The target was a WYL domain-containing protein from Phenylobacterium.

Target sequence: MDIERLSPLSRDLLRQALPDGRLVNVLYRGGSRVETGFERERRCFALGERGWLSFAGWEGAPADGEECLSKWELTRAAQVLLAEGLAQA

Starting nanobody, numbered sequentially along the chain: QVQLQESGGGSVQPGGSLTLSCAASGYTSSIKIMGWFRQAPGKENEGVAAIFIRSGSTTYADSVKGRFTISRDNAKDTVYLRMNSLKPEDTAIYYCASFDYDEESDSAGMYWGQGTQVTVSS

Folding the sequences together gives this model.
Amino acid sequence: MDIERLSPLSRDLLRQALPDGRLVNVLYRGGSRVETGFERERRCFALGERGWLSFAGWEGAPADGEECLSKWELTRAAQVLLAEGLAQA
Amino acid sequence: QVQLQESGGGSVQPGGSLTLSCAASGYTSSIKIMGWFRQAPGKENEGVAAIFIRSGSTTYADSVKGRFTISRDNAKDTVYLRMNSLKPEDTAIYYCASFDYDEESDSAGMYWGQGTQVTVSS
Repeated sequence: MDIERLSPLSRDLLRQALPDGRLVNVLYRGGSRVETGFERERRCFALGERGWLSFAGWEGAPADGEECLSKWELTRAAQVLLAEGLAQA
Repeated sequence: QVQLQESGGGSVQPGGSLTLSCAASGYTSSIKIMGWFRQAPGKENEGVAAIFIRSGSTTYADSVKGRFTISRDNAKDTVYLRMNSLKPEDTAIYYCASFDYDEESDSAGMYWGQGTQVTVSS
């Protein structure tokens, strides 16, 4: 797990998670797909496979209604590496 | 396209156990995450548990940790939710859901089933 091997977009996404260790993606709103949310979801999934994020579940249903959210959390290892990377930068 | 079929719901007394199943069919090679969410009467839907298909890593809502276990049958496109120490608060419609990503077409989607009722009566 190596912060220098992350793309700028992936590093920026992880930095957005730093304040509380969490990311939330809106996948559906009012029954419609939120394309930017799905773009973020694909990136979170890829980071999850690499050990940076863990999936913390869904909130809401994608059917007609309010919002469907996905939730992600920084892994402990990711928190340590991001803190070290930011301190050195 | 992916289809999800839940089964295993029913009525139990508090402290009882149930196991839910979710069988996936269709283009199942695109499934990356499977899991469960639930809708209790008068409440918003909440996520319950999920599993990464490739790694087997699992996540749980705080309200079910230690009581519920999600697992997957590698030979079948099926996940299970074993629910122990059931409480009246667990009464809900439980939905299976998947996050899918097809690398060939670079498309992502989410699918869910019709739901299965779990009732825990005191």

Every structure and outcome described here was computed rather than measured.

The first step was S98G, in CDR3, and the variant's predicted affinity was seemingly lower than that of the starting design. The binder's Ser98 had only grazed the target's Trp58. With glycine there, the binder could not be placed reliably on the target, so the contacts offered no explanation. Added backbone flexibility was one possible cause.

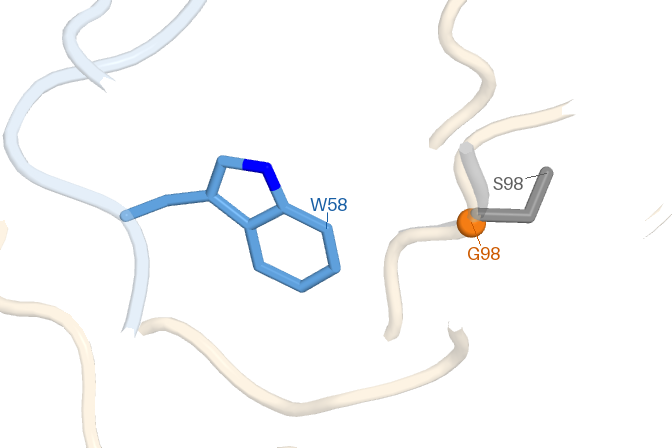
The S98G edit beside the target's Trp58, with the old side chain in gray, the new one in orange and target residues in blue. Each close-up shows one of several predicted models, with close polar atoms joined by dashes; the description keeps to bonds found in a majority of the models.

The next step combined A97P and Y101K in CDR3, and in the model the pair appeared to leave the binder far worse at binding the target. The binder's Ala97 had rested against the target's Trp58, and its Tyr101 against the target's Arg42. The variant's placement was too uncertain to read. Proline may have distorted the base of the loop, and lysine may have been repelled by the arginine, but neither could be blamed individually.

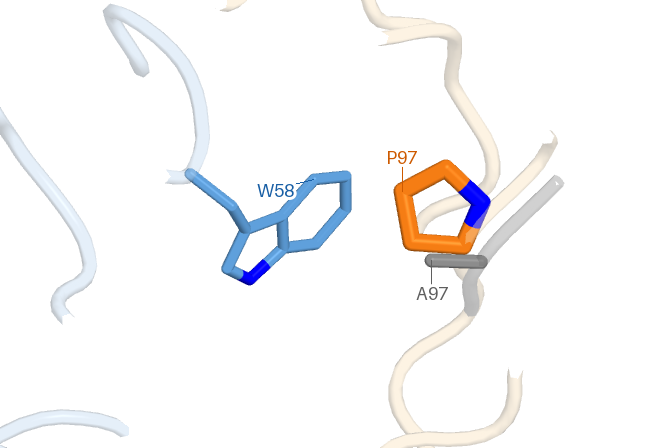
The A97P edit, shown with the target's Trp58.

S98Y was flagged for a possible loss of predicted affinity. It replaced the serine at the edge of the target's Trp58 with a large aromatic residue, and again no dependable bound structure emerged. Since both removing and enlarging this side chain had fared worse, the binder's Ser98 may have mattered to the shape of CDR3 despite its faint contact. The starting design remained the running best.

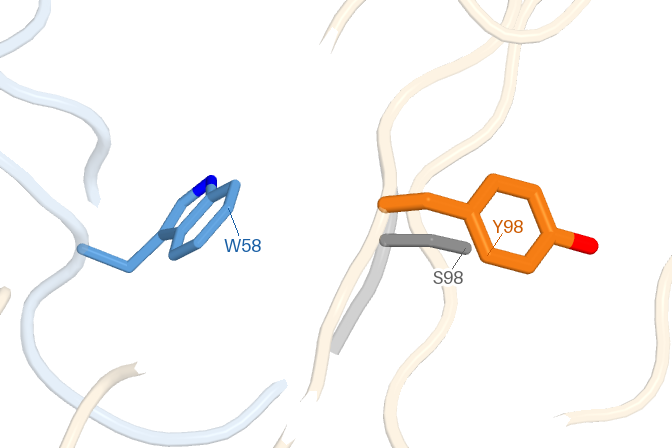
The S98Y edit, shown with the target's Trp58.

With G109A, also in CDR3, the modelled grip on the target was about as tight as before. Glycine and alanine alike only brushed the target's Arg33 and Phe38. The extra methyl group apparently fitted without finding any useful surface to bury, and the edit was not kept.

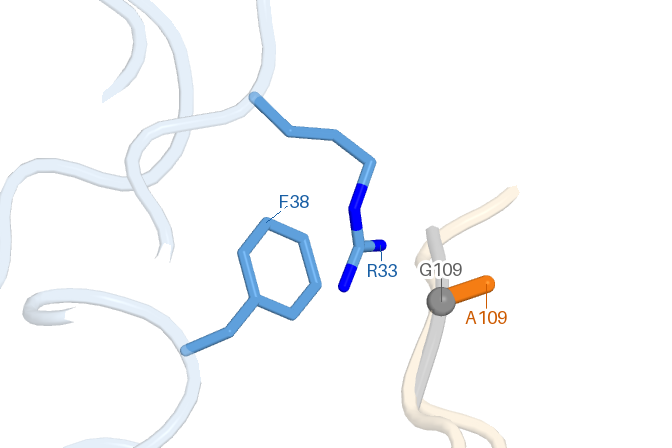
The G109A edit near the target's Arg33 and Phe38.

F99H, in CDR3, was expected to weaken the complex. The binder's Phe99 had lain against Glu41, Arg42 and Phe45 on a target helix. Histidine formed a hydrogen bond to Glu41 and touched Phe45 and the target's Trp58, but it let go of Arg42. Elsewhere, the binder's Phe52 lost the target's Phe45, and its Met110 lost the target's Phe38. The new hydrogen bond probably did not repay the loss of nonpolar contact around it.

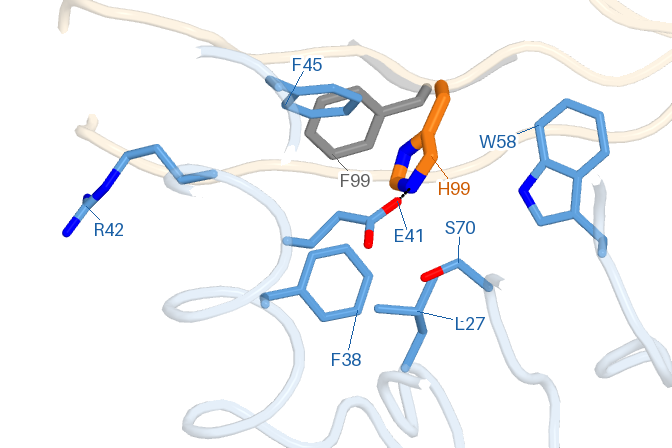
The F99H edit among the target's Phe38, Glu41, Arg42, Phe45 and Trp58.

For T59Y in CDR2 together with Y101F in CDR3, predicted affinity seemed about the same as that of the running best. The binder's Thr59 had touched the target's Phe55 and hydrogen-bonded to its backbone. Tyrosine touched both Phe55 and Ala56, and the bond moved to the backbone of Ala56. The binder's Phe101 kept the target's Arg42 and added Phe45, while its Phe99 gained Phe38. However, the salt bridge from the binder's Arg54 to the target's Glu49 disappeared. Gains and losses may have cancelled, and neither edit was retained.

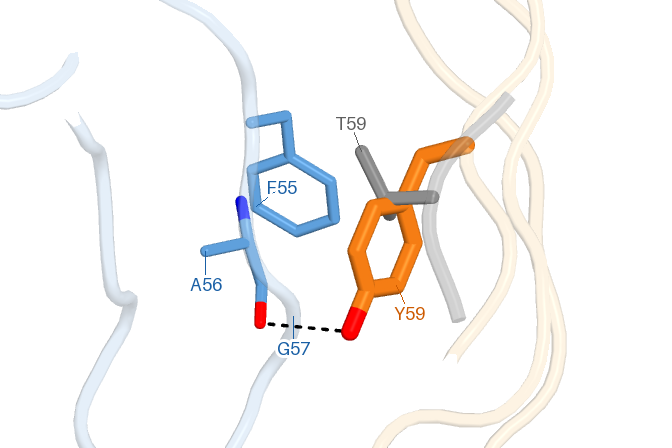
The T59Y edit beside the target's Phe55, Ala56 and Gly57.

In the model, F52M in CDR2 and A108D in CDR3 together appeared to make the binder far better at binding the target. The binder's Met52 held on to the target's Phe45, Phe55 and Trp72, giving up only Gly48. Its Ala108 had offered just a backbone hydrogen bond to the target's Arg33. Aspartate kept that bond, formed salt bridges with the target's Arg33 and Arg42, and lay against Phe38 and Arg42. Nearby, the binder's Phe99 traded the target's Phe45 for Phe38.

A carboxylate between arginines was an attractive explanation, although flexible methionine may also have suited the aromatic patch, and no step separated the two edits. Both were carried forward in the new running best.

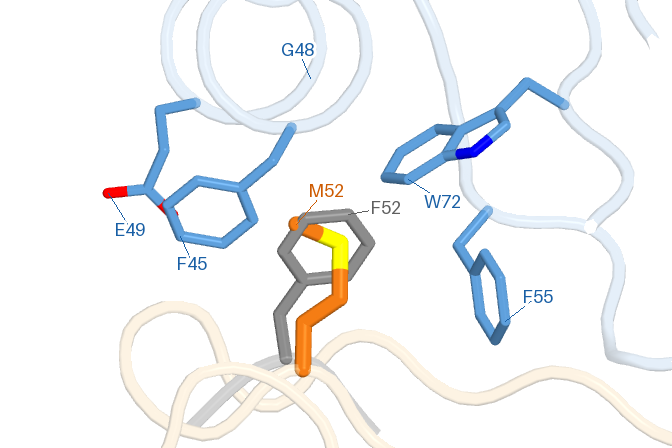
The F52M edit among the target's Phe45, Gly48, Glu49, Phe55 and Trp72.

A97L was flagged for a possible gain in predicted affinity. Where alanine had reached only the target's Trp58, leucine spanned Trp58 and Pro62. The binder's Met110 also exchanged the target's Cys68 for Leu27. Backbone hydrogen bonds from the binder's framework residues Asn45 and Gly47 to the target's Gly60 and Trp58, respectively, were lost, so fuller nonpolar packing at the base of CDR3 presumably outweighed them. Leu97 joined the running best.

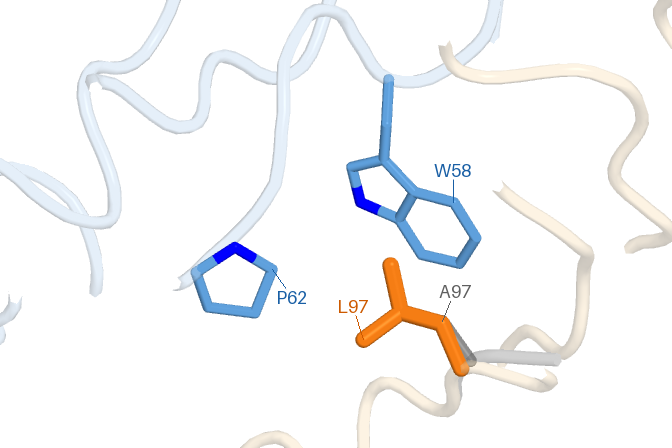
The A97L edit, shown with the target's Trp58 and Pro62.

With A50D, in CDR2, the computed grip was looser than before. Aspartate touched the same target residues as alanine had, Phe55 and Trp58, while the binder's Thr59 slipped off Phe55 and its Trp112 gained the target's Ala63. Unlike Asp108, this carboxylate had no salt-bridge partner. Stripping water from a charge to set it against aromatic rings was the likely cost, and alanine stayed.

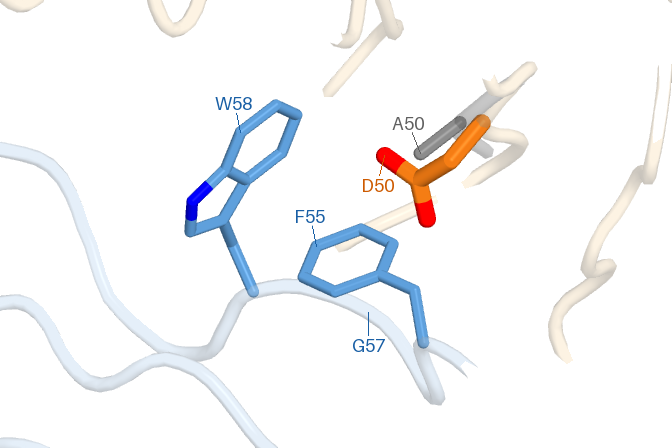
The A50D edit beside the target's Phe55, Gly57 and Trp58.

L97F and G109R, made together in CDR3, were expected to weaken the complex greatly. The binder's Phe97 kept the target's Trp58 but exchanged Pro62 for Phe55, and its Arg109 merely skimmed the target's Arg33. The binder's Met52 shifted from the target's Phe55 toward Glu49, and its Glu44 came close to the like-charged Glu59 of the target. A bulky ring may have displaced its neighbours, and a positive charge seemed ill suited to Arg33, but their separate effects were unknown. Both were dropped.

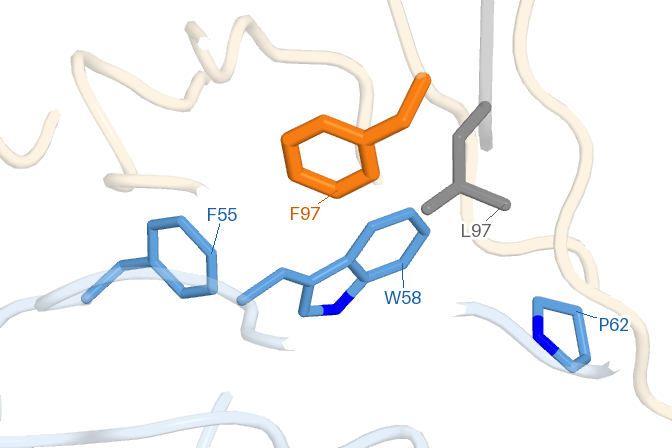
The L97F edit among the target's Phe55, Trp58 and Pro62.

After I33M, in CDR1, predicted affinity seemed essentially level with the running best. Isoleucine had touched the target's Phe55, Trp58 and Trp72, whereas methionine touched Phe45 and Trp58. The binder's Phe37 gained Trp58 as its Met110 lost it, and its Met52 lost Trp72. The aromatic patch apparently accepted either hydrophobic side chain by redistributing contacts, and isoleucine was retained.

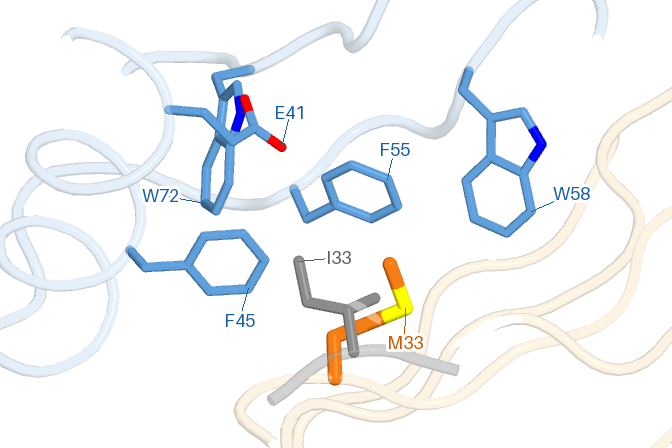
The I33M edit among the target's Phe45, Phe55, Trp58 and Trp72.

In the model, F99T appeared to leave the binder no better or worse at binding. Phenylalanine in the running best lay against the target's Phe38 and Glu41; threonine met Phe45 and Trp58 instead. The binder's Lys32 gained a salt bridge to the target's Glu49, and its Met110 gained Pro62 and Cys68, while its Met52 lost Phe45 and its Asp108 lost close packing with Arg42. These shifts may have compensated for the smaller side chain. A ring was evidently not essential in this background, though the edit was not adopted.

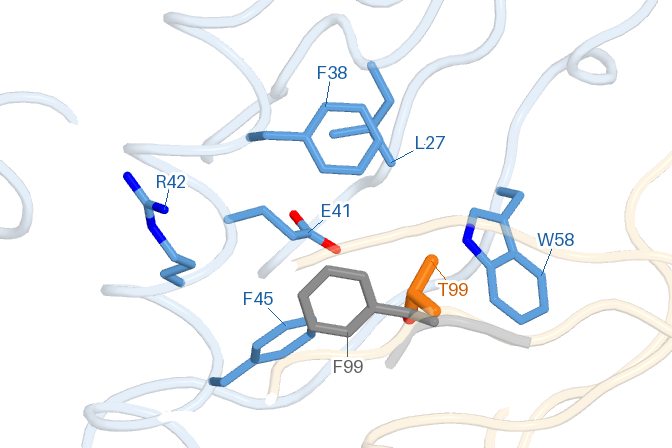
The F99T edit among the target's Phe38, Glu41, Phe45 and Trp58.

G35F, in CDR1, was flagged for a possible drop in predicted affinity. Glycine had scarcely met the target's Trp58, and phenylalanine made full contact with it. In exchange, the binder's Ile33 and Leu97 both lost Trp58, and Ile33 also lost the target's Trp72. The binder's Lys32 formed a salt bridge to the target's Glu49, but its Glu103 approached the same negative charge. Glycine had probably left room for its neighbours to reach the tryptophan, and it stayed.

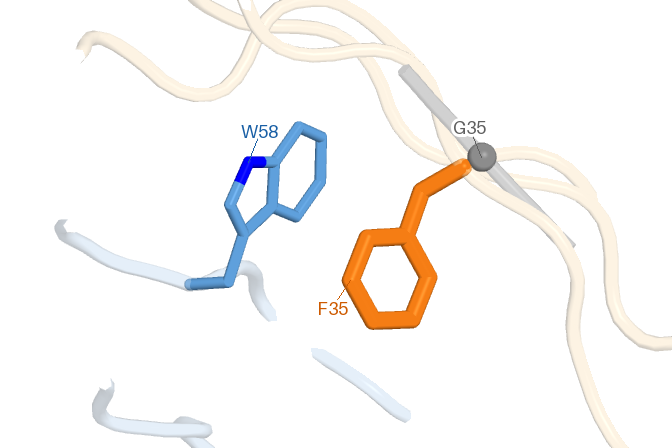
The G35F edit, shown with the target's Trp58.

With F99W, the modelled grip was tighter than before. Tryptophan kept phenylalanine's contacts with the target's Phe38 and Glu41 and extended to Arg42 and Phe45, while the binder's Met110 regained the target's Cys68. Histidine had fared worse here in an earlier background and threonine had been neutral, so size alone did not order the results. The advantage more likely came from the broad indole covering this whole face of the helix at once. Trp99 entered the running best.

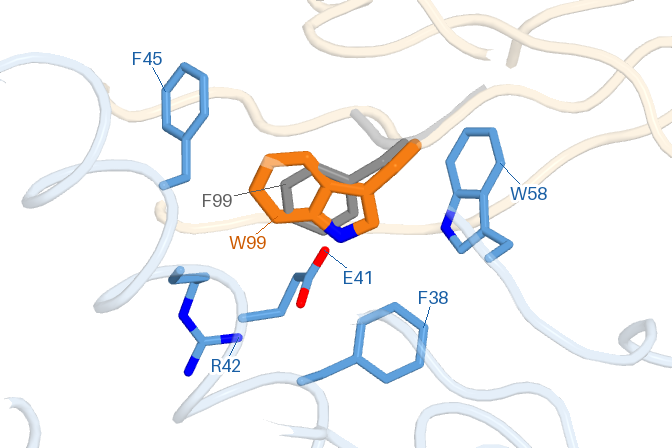
The F99W edit among the target's Phe38, Glu41, Arg42, Phe45 and Trp58.

T59S was expected to leave the strength of the complex about unchanged. The binder's Thr59 had touched the target's Phe55 and Ala56, and serine, lacking the methyl group, kept only Ala56. Along with the neutral step that included tyrosine here, this suggested a tolerant position. Threonine was kept.

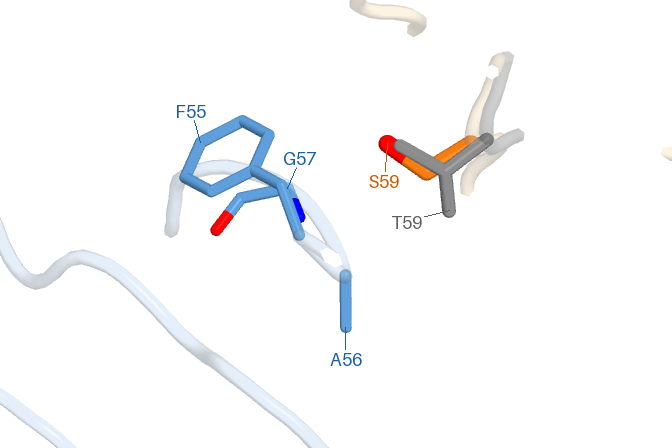
The T59S edit beside the target's Phe55, Ala56 and Gly57.

With K32F, in CDR1, predicted affinity was seemingly far lower than that of the running best. Both lysine and phenylalanine lay against the target's Phe45. The binder's Ile33 gained Phe45 as its Met52 lost it, and its Met110 traded the target's Trp58 for Pro62. These shifts did not explain so large a fall. Lysine had formed a salt bridge with the target's Glu49 in some variants, so its charge may have helped even without that bridge in the running best. The edit was discarded.

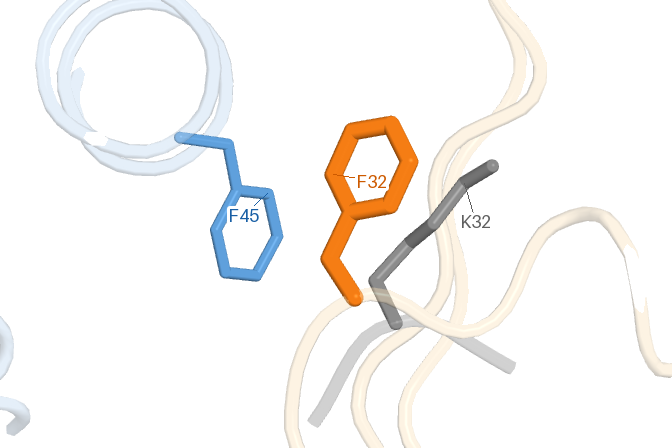
The K32F edit, shown with the target's Phe45.

The best design overall carried F52M, A97L, F99W and A108D. It was predicted to bind far better than the start, and its interface was modelled with confidence.

Final sequence: QVQLQESGGGSVQPGGSLTLSCAASGYTSSIKIMGWFRQAPGKENEGVAAIMIRSGSTTYADSVKGRFTISRDNAKDTVYLRMNSLKPEDTAIYYCLSWDYDEESDSDGMYWGQGTQVTVSS

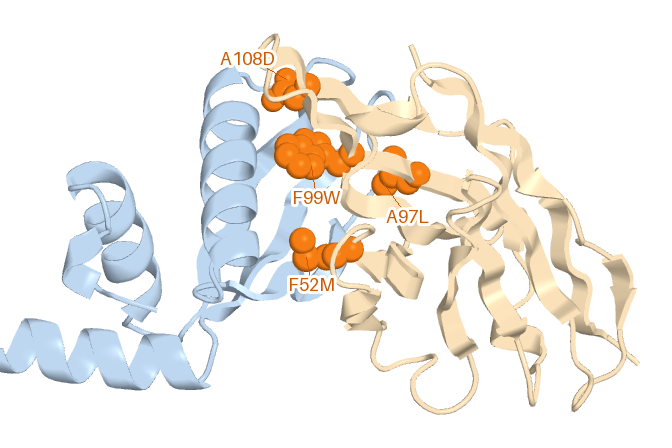
The whole final complex, with the target in pale blue, the binder in pale orange and the side chains that differ from the start as orange spheres.

Overall, the predictions favored closely fitted nonpolar side chains over the target's aromatic surface. The binder's Ile33, Ala50 and Met52 together covered the target's Phe45, Phe55, Trp58 and Trp72. Its Leu97 bridged Trp58 and Pro62, and its Met110 sat among Leu27, Tyr28, Phe38, Trp58 and Cys68. At binder position 99, tryptophan was preferred for spanning the target helix from Phe38 to Phe45, with Tyr101 alongside. The binder's framework residues Phe37, Asn45 and Trp112 met the target loop running from Gly60 to Glu66.

Charges were favored where they had partners: the binder's Asp108 with the target's Arg33 and Arg42, its Asp106 with Arg42, and its Arg54 with Glu49. The benefit of Asp108 was seen only together with Met52. The predictions also favored keeping Lys32, Gly35 and Ser98 in the binder, while positions 33, 59 and 109 tolerated conservative changes. They argued against an unpaired charge at position 50, a ring at 32 or 35, histidine at 99, and the combinations of Pro97 with Lys101 and Phe97 with Arg109.